Biochemist: The target is a GntR family transcriptional regulator from Ruminococcus: MFQIDAMSREPVYEQIIHQMEQFILTDVLQPEAQIPSVRSVSMTNSINPRTILKAYTELDARGLIQSVPGKGYYVCADAQQKLLEKGREKMKDLTEMLTALAMAGVTKEEITACVEQAFTEAKELQKGGSQA

The starting minibinder is: SEEEEDEADEARMMRVLRAMQRAVGASSETAEQEEQTQELNAFLRAMVPWALEQRRRRRRRRR

Modelled complex:
């Protein structure tokens, strides 16, 4: 059994980074929008402010948010573009995963159904995609 | 109308929130993972109302 799967859960701050990236990709947090301060988030919930600061610092280092002195953190104007470019780099990882599944006996039809489900869910999360 | 846009926007954001909460909860198998899930849900609960208010303010300025 692969112990790595049971222990692969990321630290909380990395999961917060992924959540912020999803908020940006789905346009929930729009370009140039203000993000709540570290203190504001930590005061309204039980999260250690060091954890939130670590996540914000990493997002800043990735160029997805930026600190504006005296004003706080804001989503960078090009954050969505940066994330889309990084997402396309993951196609090699997807191919490797699909290859392993195929070798384990997963059928092409099962994989195709999964792809169709993923695109359906993505449309429901995109701005304007849920309106008739 | 602005009310229809707000309602549609909120509905979409609630779908995003539910999808993210489901993903967080799906990996929760131990007591440590359950505690992490609670922390992550607290963060989500703080961020979504903030995002909704920022988008409502942006709409009001367009008038």
């Amino acid at each position: 059994m692969f112990q790595i799967d049971a222990m692969s859960r990321e630290p909380v701050y990395e999961q917060i980074i992924h959540q912020m990236e999803q908020f940006i990709l789905t346009d929930v947090l729009q370009p140039e929008a203000q993000i709540p301060s570290v203190r504001s988030v930590s005061m309204t919930n039980s999260i250690n402010p060091r954890t939130i600061l670590k996540a914000y610092t990493e997002l800043d280092a990735r160029g997805l948010i930026q600190s504006v002195p005296g004003k706080g953190y804001y989503v960078c104007a090009d954050a969505q573009q940066k994330l889309l470019e990084k997402g396309r780099e993951k196609m090699k990882d997807l191919t490797e995963m699909l290859t392993a599944l195929a070798m384990a006996g997963v059928t092409k039809e099962e994989i195709t159904a999964c792809v169709e489900q993923a695109f359906t869910e993505a449309k429901e999360l995109q701005k304007g995609g849920s309106q008739a | 109308s602005e009310e229809e846009e707000d309602e549609a926007d909120e509905a979409r954001m609630m779908r995003v929130l539910r999808a993210m909460q489901r993903a967080v909860g799906a990996s929760s198998e131990t007591a440590e993972q359950e505690e992490q899930t609670q922390e992550l849900n607290a963060f989500l609960r703080a961020m979504v109302p903030w995002a909704l208010e920022q988008r409502r303010r942006r709409r009001r300025r367009r008038r």

Structural biologist: Every structure and effect here is predicted; nothing comes from measurement.

Biochemist: Does changing the binder's serine 28 to phenylalanine, glutamate 39 to glutamine, phenylalanine 43 to proline and alanine 51 to serine hurt the interaction?

Structural biologist: Yes, it likely hurts badly, so the starting sequence remains the working design. Binder Phe43 originally nestles among target Ile16, Met20, Val41 and Ile47. Proline probably strips that packing and disrupts the second helix, though the variant yields no reliable model.

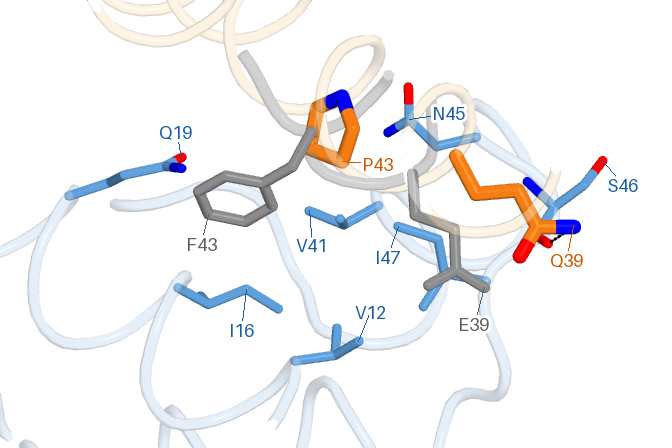
Phenylalanine 43 to proline and glutamate 39 to glutamine near target Ile16 and Ile47, with old side chains gray, new ones orange and target residues blue. Dashes in these pictures mark polar contacts in a single prediction; the text counts only contacts that most of the models share.

Biochemist: With valine 16 to isoleucine and phenylalanine 43 to tyrosine, is the binder less sticky?

Structural biologist: Yes, it is predicted to be. Binder Tyr43 keeps its packing and hydrogen-bonds to target Tyr56, but burying a hydroxyl may be costly. Binder Ile16 also sits more loosely than valine against target Val28 and Leu125.

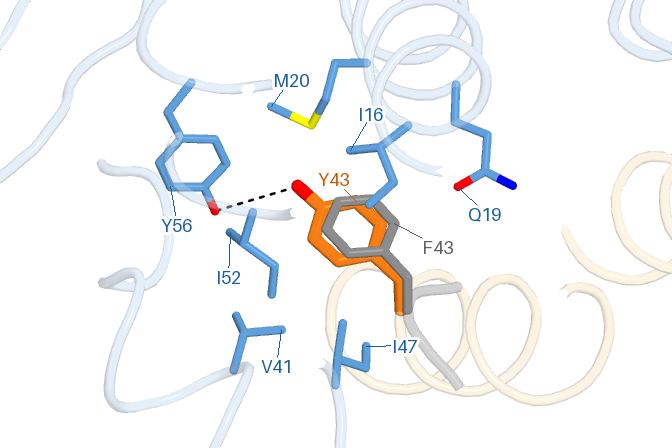
Phenylalanine 43 to tyrosine among target Ile16, Met20 and Tyr56.

Biochemist: Where does a variant with glutamine 36 to glutamate, alanine 42 to serine and tryptophan 50 to phenylalanine rank?

Structural biologist: Level with the working design in predicted binding, so it is dropped. Binder Glu36 gains a salt bridge to target Arg9, and Ser42 meets target Asn45. Binder Phe50 still covers target Gln34 through Pro36 but loses tryptophan's hydrogen bond.

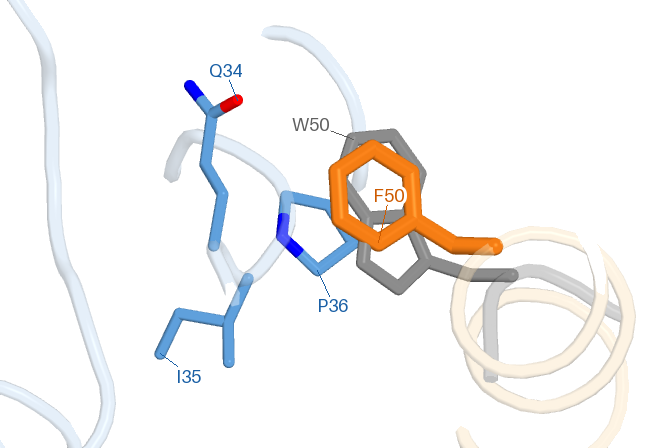
Tryptophan 50 to phenylalanine against target Gln34, Ile35 and Pro36.

Biochemist: What's the likely effect of methionine 13 to isoleucine and leucine 40 to histidine?

Structural biologist: Likely a large loss, with no dependable placement of the binder. Its Met13 normally rests on target Val28, and its Leu40 on target Val12 and Gln15, where a polar ring may fit poorly.

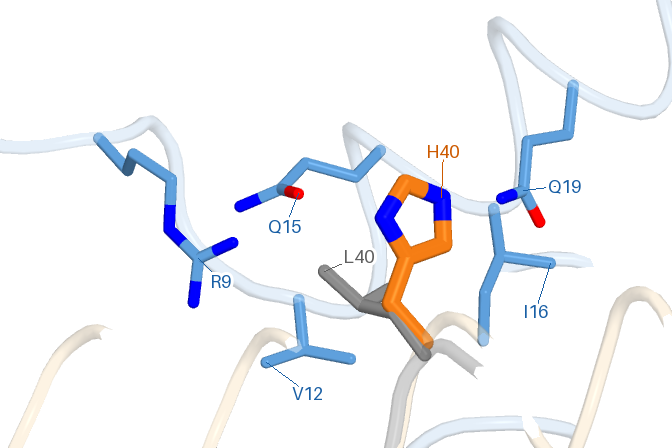
Leucine 40 to histidine near target Val12 and Gln15.

Biochemist: Is the effect of arginine 12 to histidine and alanine 19 to tyrosine positive, negative or null?

Structural biologist: Positive for predicted affinity, and this becomes the working design. Binder His12 keeps the hydrogen bond to target Thr26's backbone, and binder Val16 gains contact with target Phe23. Tyrosine may cover target Leu125 better than alanine, but the two substitutions' contributions can't be separated.

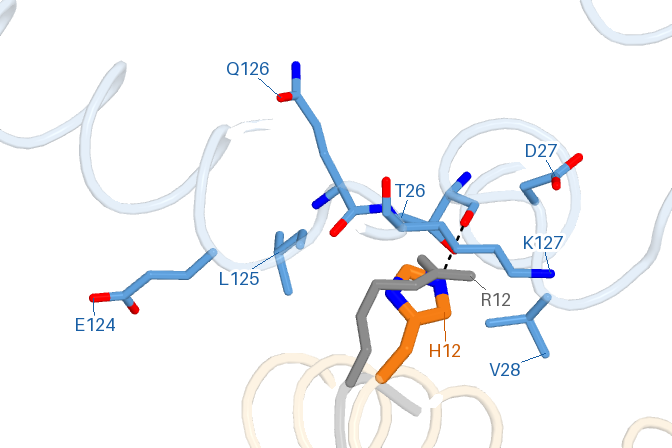
Arginine 12 to histidine near target Thr26, Leu125 and Lys127.

Biochemist: Do glutamine 33 to glycine, leucine 44 to methionine and glutamine 54 to arginine sacrifice binding strength?

Structural biologist: Yes, predicted strength falls. Glycine gives up contact with target Arg9 and may loosen the helix. Methionine retains leucine's partners, target Gln19 and Phe23, while binder position 54 stays peripheral.

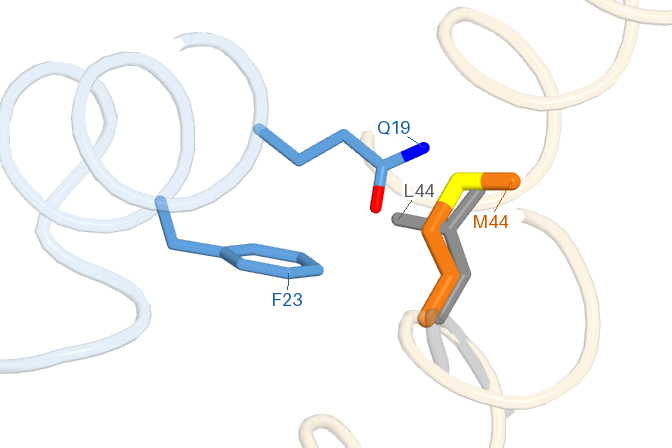
Leucine 44 to methionine beside target Gln19 and Phe23.

Biochemist: Are methionine 13 to leucine and leucine 44 to phenylalanine likely to hurt?

Structural biologist: Yes, the expected harm is large. Binder Leu13 still meets target Val28, and binder Phe44 meets target Gln19 and Phe23, so the contacts don't explain it.

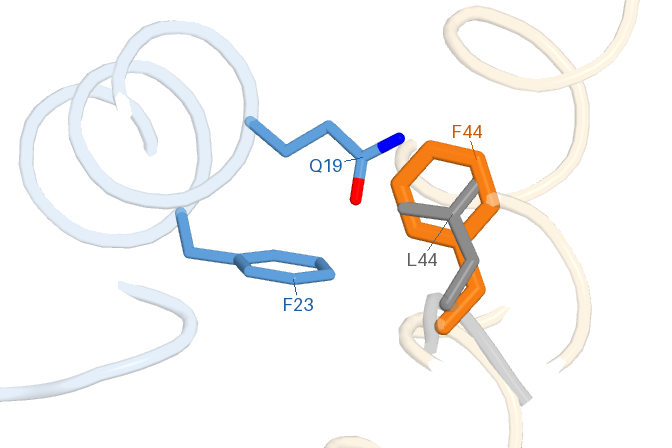
Leucine 44 to phenylalanine beside target Gln19 and Phe23.

Biochemist: Is the binder less sticky with histidine 12 to glutamate, glutamate 39 to aspartate, glutamine 54 to asparagine and arginine 57 to lysine?

Structural biologist: Far less, by prediction, and no trustworthy pose emerges. Binder His12 normally lies against target Gln126 and Lys127. Losing that ring may matter, as may the weaker helix preference of aspartate and asparagine.

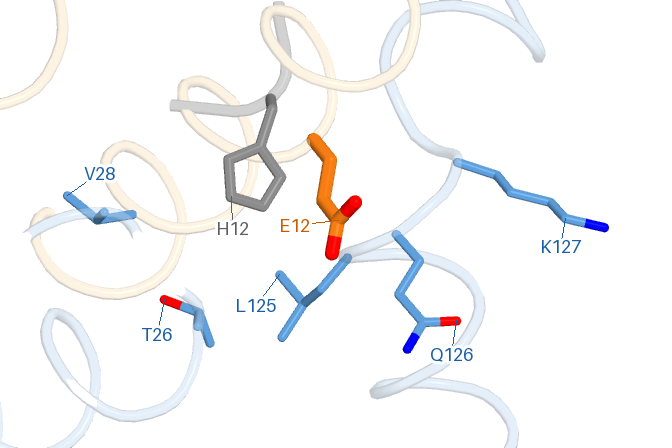
Histidine 12 to glutamate near target Thr26, Gln126 and Lys127.

Biochemist: How does glutamine 54 to methionine with arginine 55 to leucine rank?

Structural biologist: Below the working design in computed binding. Binder Arg55 hydrogen-bonds to target Asp27's backbone and leans on target Gln30. Leucine cannot make that bond, a plausible cause, since binder position 54 only grazes the target either way.

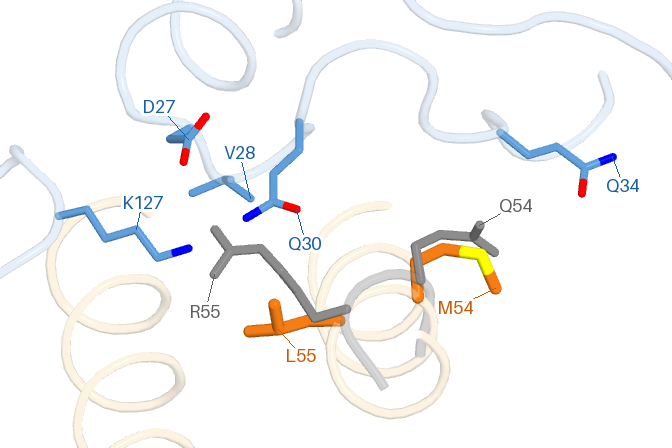
Arginine 55 to leucine and glutamine 54 to methionine near target Asp27, Gln30 and Gln34.

Biochemist: What should I expect from methionine 20 to glutamine, arginine 22 to leucine, leucine 40 to phenylalanine and methionine 47 to leucine?

Structural biologist: Likely a large loss in binding. Binder position 20 loses target Gln22 and Phe23, and position 47 loses target Leu29. Although binder Phe40 adds contacts, the rearranged packing around target Phe23 may fit less well.

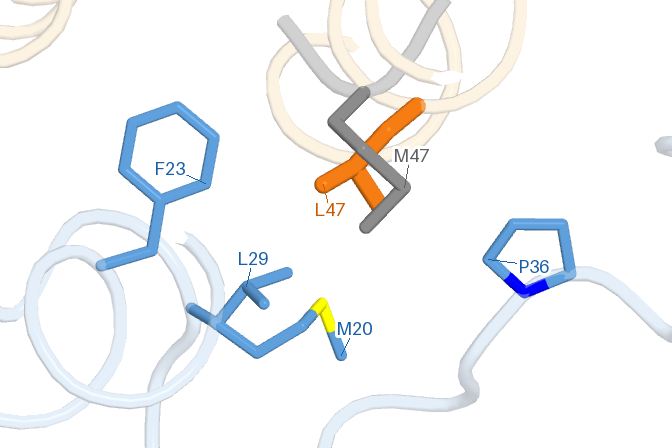
Methionine 47 to leucine among target Met20, Phe23, Leu29 and Pro36.

Biochemist: Which way does affinity move with valine 24 to alanine, glutamate 39 to arginine and arginine 58 to tryptophan?

Structural biologist: The predicted effect is roughly null, so the working design stands. Binder Arg39 gains a hydrogen bond to target Ser46's backbone, while tryptophan forfeits those to target Gln30 and Pro31.

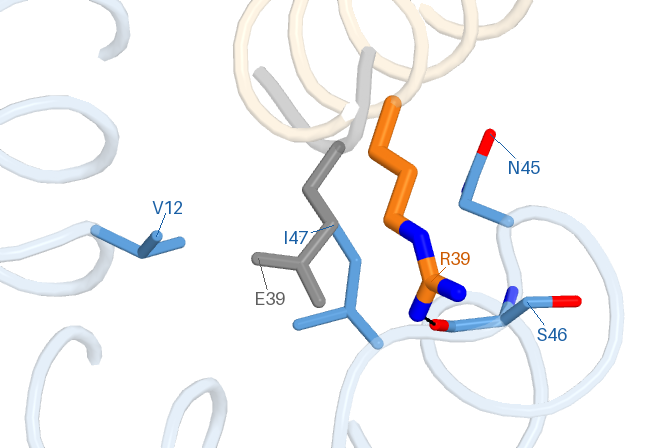
Glutamate 39 to arginine near target Ser46 and Ile47.

Biochemist: Do methionine 20 to glutamine, glutamine 33 to asparagine, glutamate 39 to glutamine and phenylalanine 43 to methionine cost strength?

Structural biologist: No, modelled strength is about preserved, though the variant isn't adopted. Binder Gln20 hydrogen-bonds to target Gln19 and this time keeps target Phe23, while binder Gln39 bonds to target Ser46. Methionine still reaches target Ile16, Val41 and Ile47, suggesting a flexible hydrophobe can serve there.

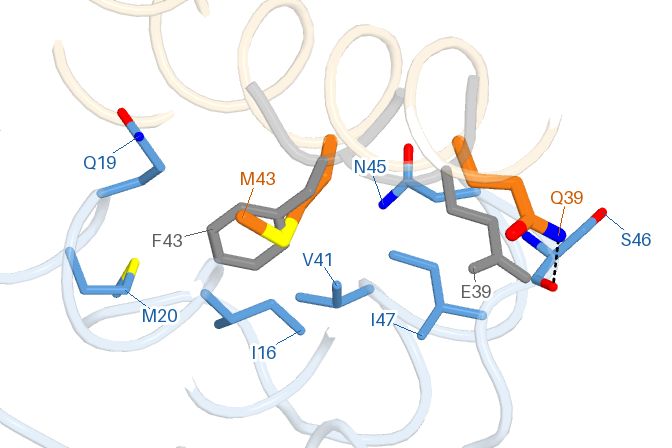
Phenylalanine 43 to methionine and glutamate 39 to glutamine near target Ile16, Val41 and Ser46.

Biochemist: Would glutamate 39 to proline, alanine 42 to leucine, phenylalanine 43 to tyrosine and leucine 44 to methionine harm the interaction?

Structural biologist: Yes, that is the prediction. Binder position 43 loses target Met20, Ile47 and Ile52, and contacts with target Arg9 and Val12 disappear too. Proline may distort the helix, and tyrosine may be too polar for the pocket.

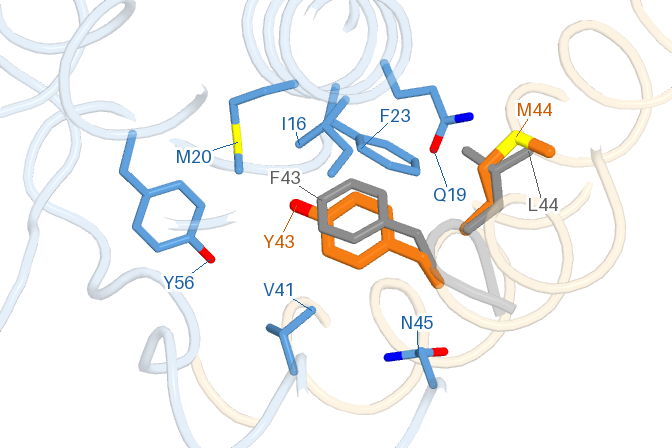
Phenylalanine 43 to tyrosine and leucine 44 to methionine near target Ile16, Phe23 and Val41.

Biochemist: Does stickiness drop with glutamate 35 to arginine, glutamate 39 to glutamine, alanine 46 to glutamine and arginine 58 to glutamate?

Structural biologist: No, it is predicted to rise, and all four carry forward. Binder Gln46 reaches beyond alanine to hydrogen-bond with target Ser40 and Asn45, and binder Gln39 bonds to target Ser46's backbone. These gains may outweigh the bonds lost with binder Arg58. Binder position 35 makes no lasting contact.

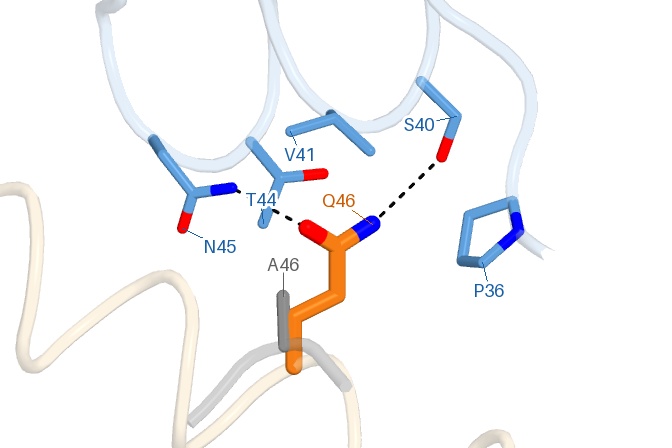
Alanine 46 to glutamine near target Ser40, Val41, Thr44 and Asn45.

Biochemist: Where do methionine 13 to tyrosine, glutamine 36 to isoleucine and arginine 55 to glycine place the binder?

Structural biologist: Far below the working design in predicted binding, with no credible pose. The replaced residues touch target Val28, Val12 and Asp27 respectively, so three separate footholds may suffer at once.

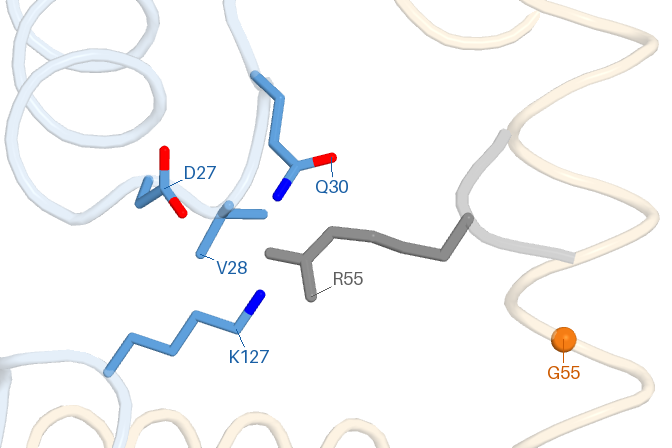
Arginine 55 to glycine near target Asp27 and Gln30, with the variant laid onto the earlier design's pose.

Biochemist: What's the likely result of serine 27 to lysine, alanine 42 to serine and proline 49 to glutamate?

Structural biologist: Likely a gain in binding, making this the working design. Binder Ser42 adds a hydrogen bond to target Asn45. The other two don't steadily touch the target, but removing proline may regularize the helix, where binder Val48 now meets target Phe23 and binder Gln54 bonds to target Gln34.

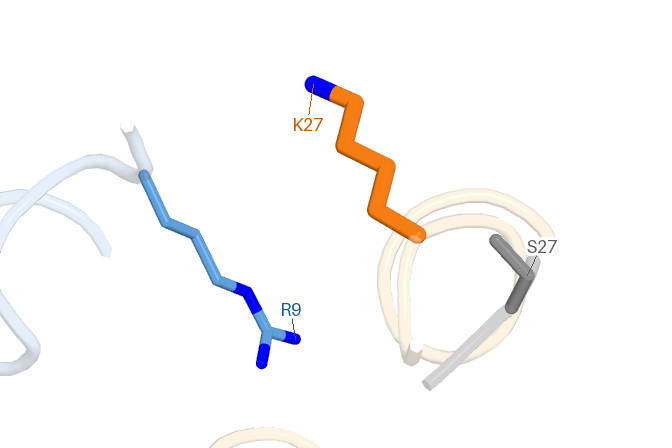
Serine 27 to lysine, shown with target Arg9.

Biochemist: Is alanine 31 to proline with tryptophan 50 to phenylalanine positive, negative or null?

Structural biologist: About null for computed affinity, so neither is kept. Binder position 31 stays off the interface. Phenylalanine again preserves the packing without the hydrogen bond to target Gln34, suggesting that bond is dispensable.

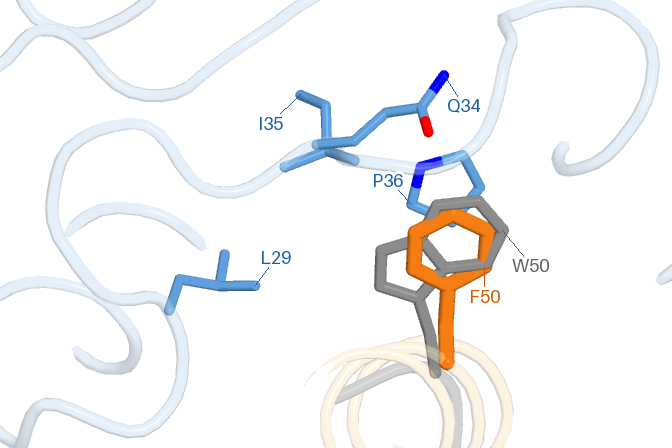
Tryptophan 50 to phenylalanine beside target Leu29, Gln34, Ile35 and Pro36.

Biochemist: Which design is best overall?

Structural biologist: The one with His12, Tyr19, Lys27, Arg35, Gln39, Ser42, Gln46, Glu49 and Glu58, predicted to bind far better than the start: SEEEEDEADEAHMMRVLRYMQRAVGAKSETAEQERQTQQLNSFLRQMVEWALEQRRRERRRRR

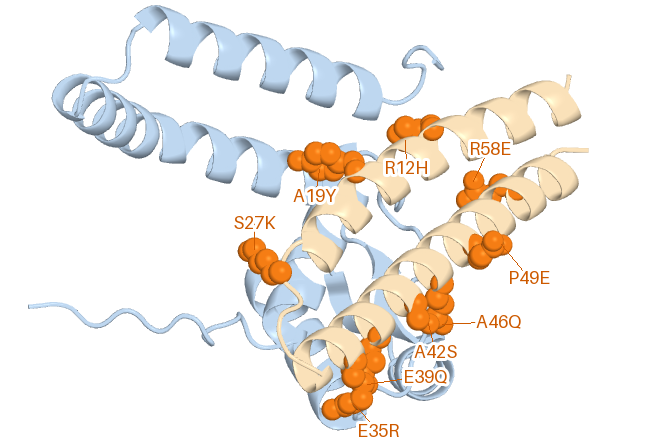
The final complex, with the target pale blue, the binder pale orange and side chains that differ from the start as orange spheres.

Biochemist: What does this target want from a binder?

Structural biologist: The substitutions come in groups, so individual preferences are inferences. The predictions favor a hydrophobic center: binder Phe43, or possibly methionine, against target Ile16 and Val41, with binder Met13, Val16, Met20, Leu44 and Met47 around target Phe23 and Val28. Binder Leu40 and an aromatic ring at 50 flank that center.

At the edges, they favor binder His12 with Tyr19, Arg55 bonding to the target's backbone, and neutral hydrogen-bonding side chains at 39, 42 and 46 facing target Ser40, Asn45 and Ser46. They disfavor variants that put proline in the middle of the binder's second helix, place tyrosine at 43, or replace its Met13, Leu40, Leu44 or Arg55.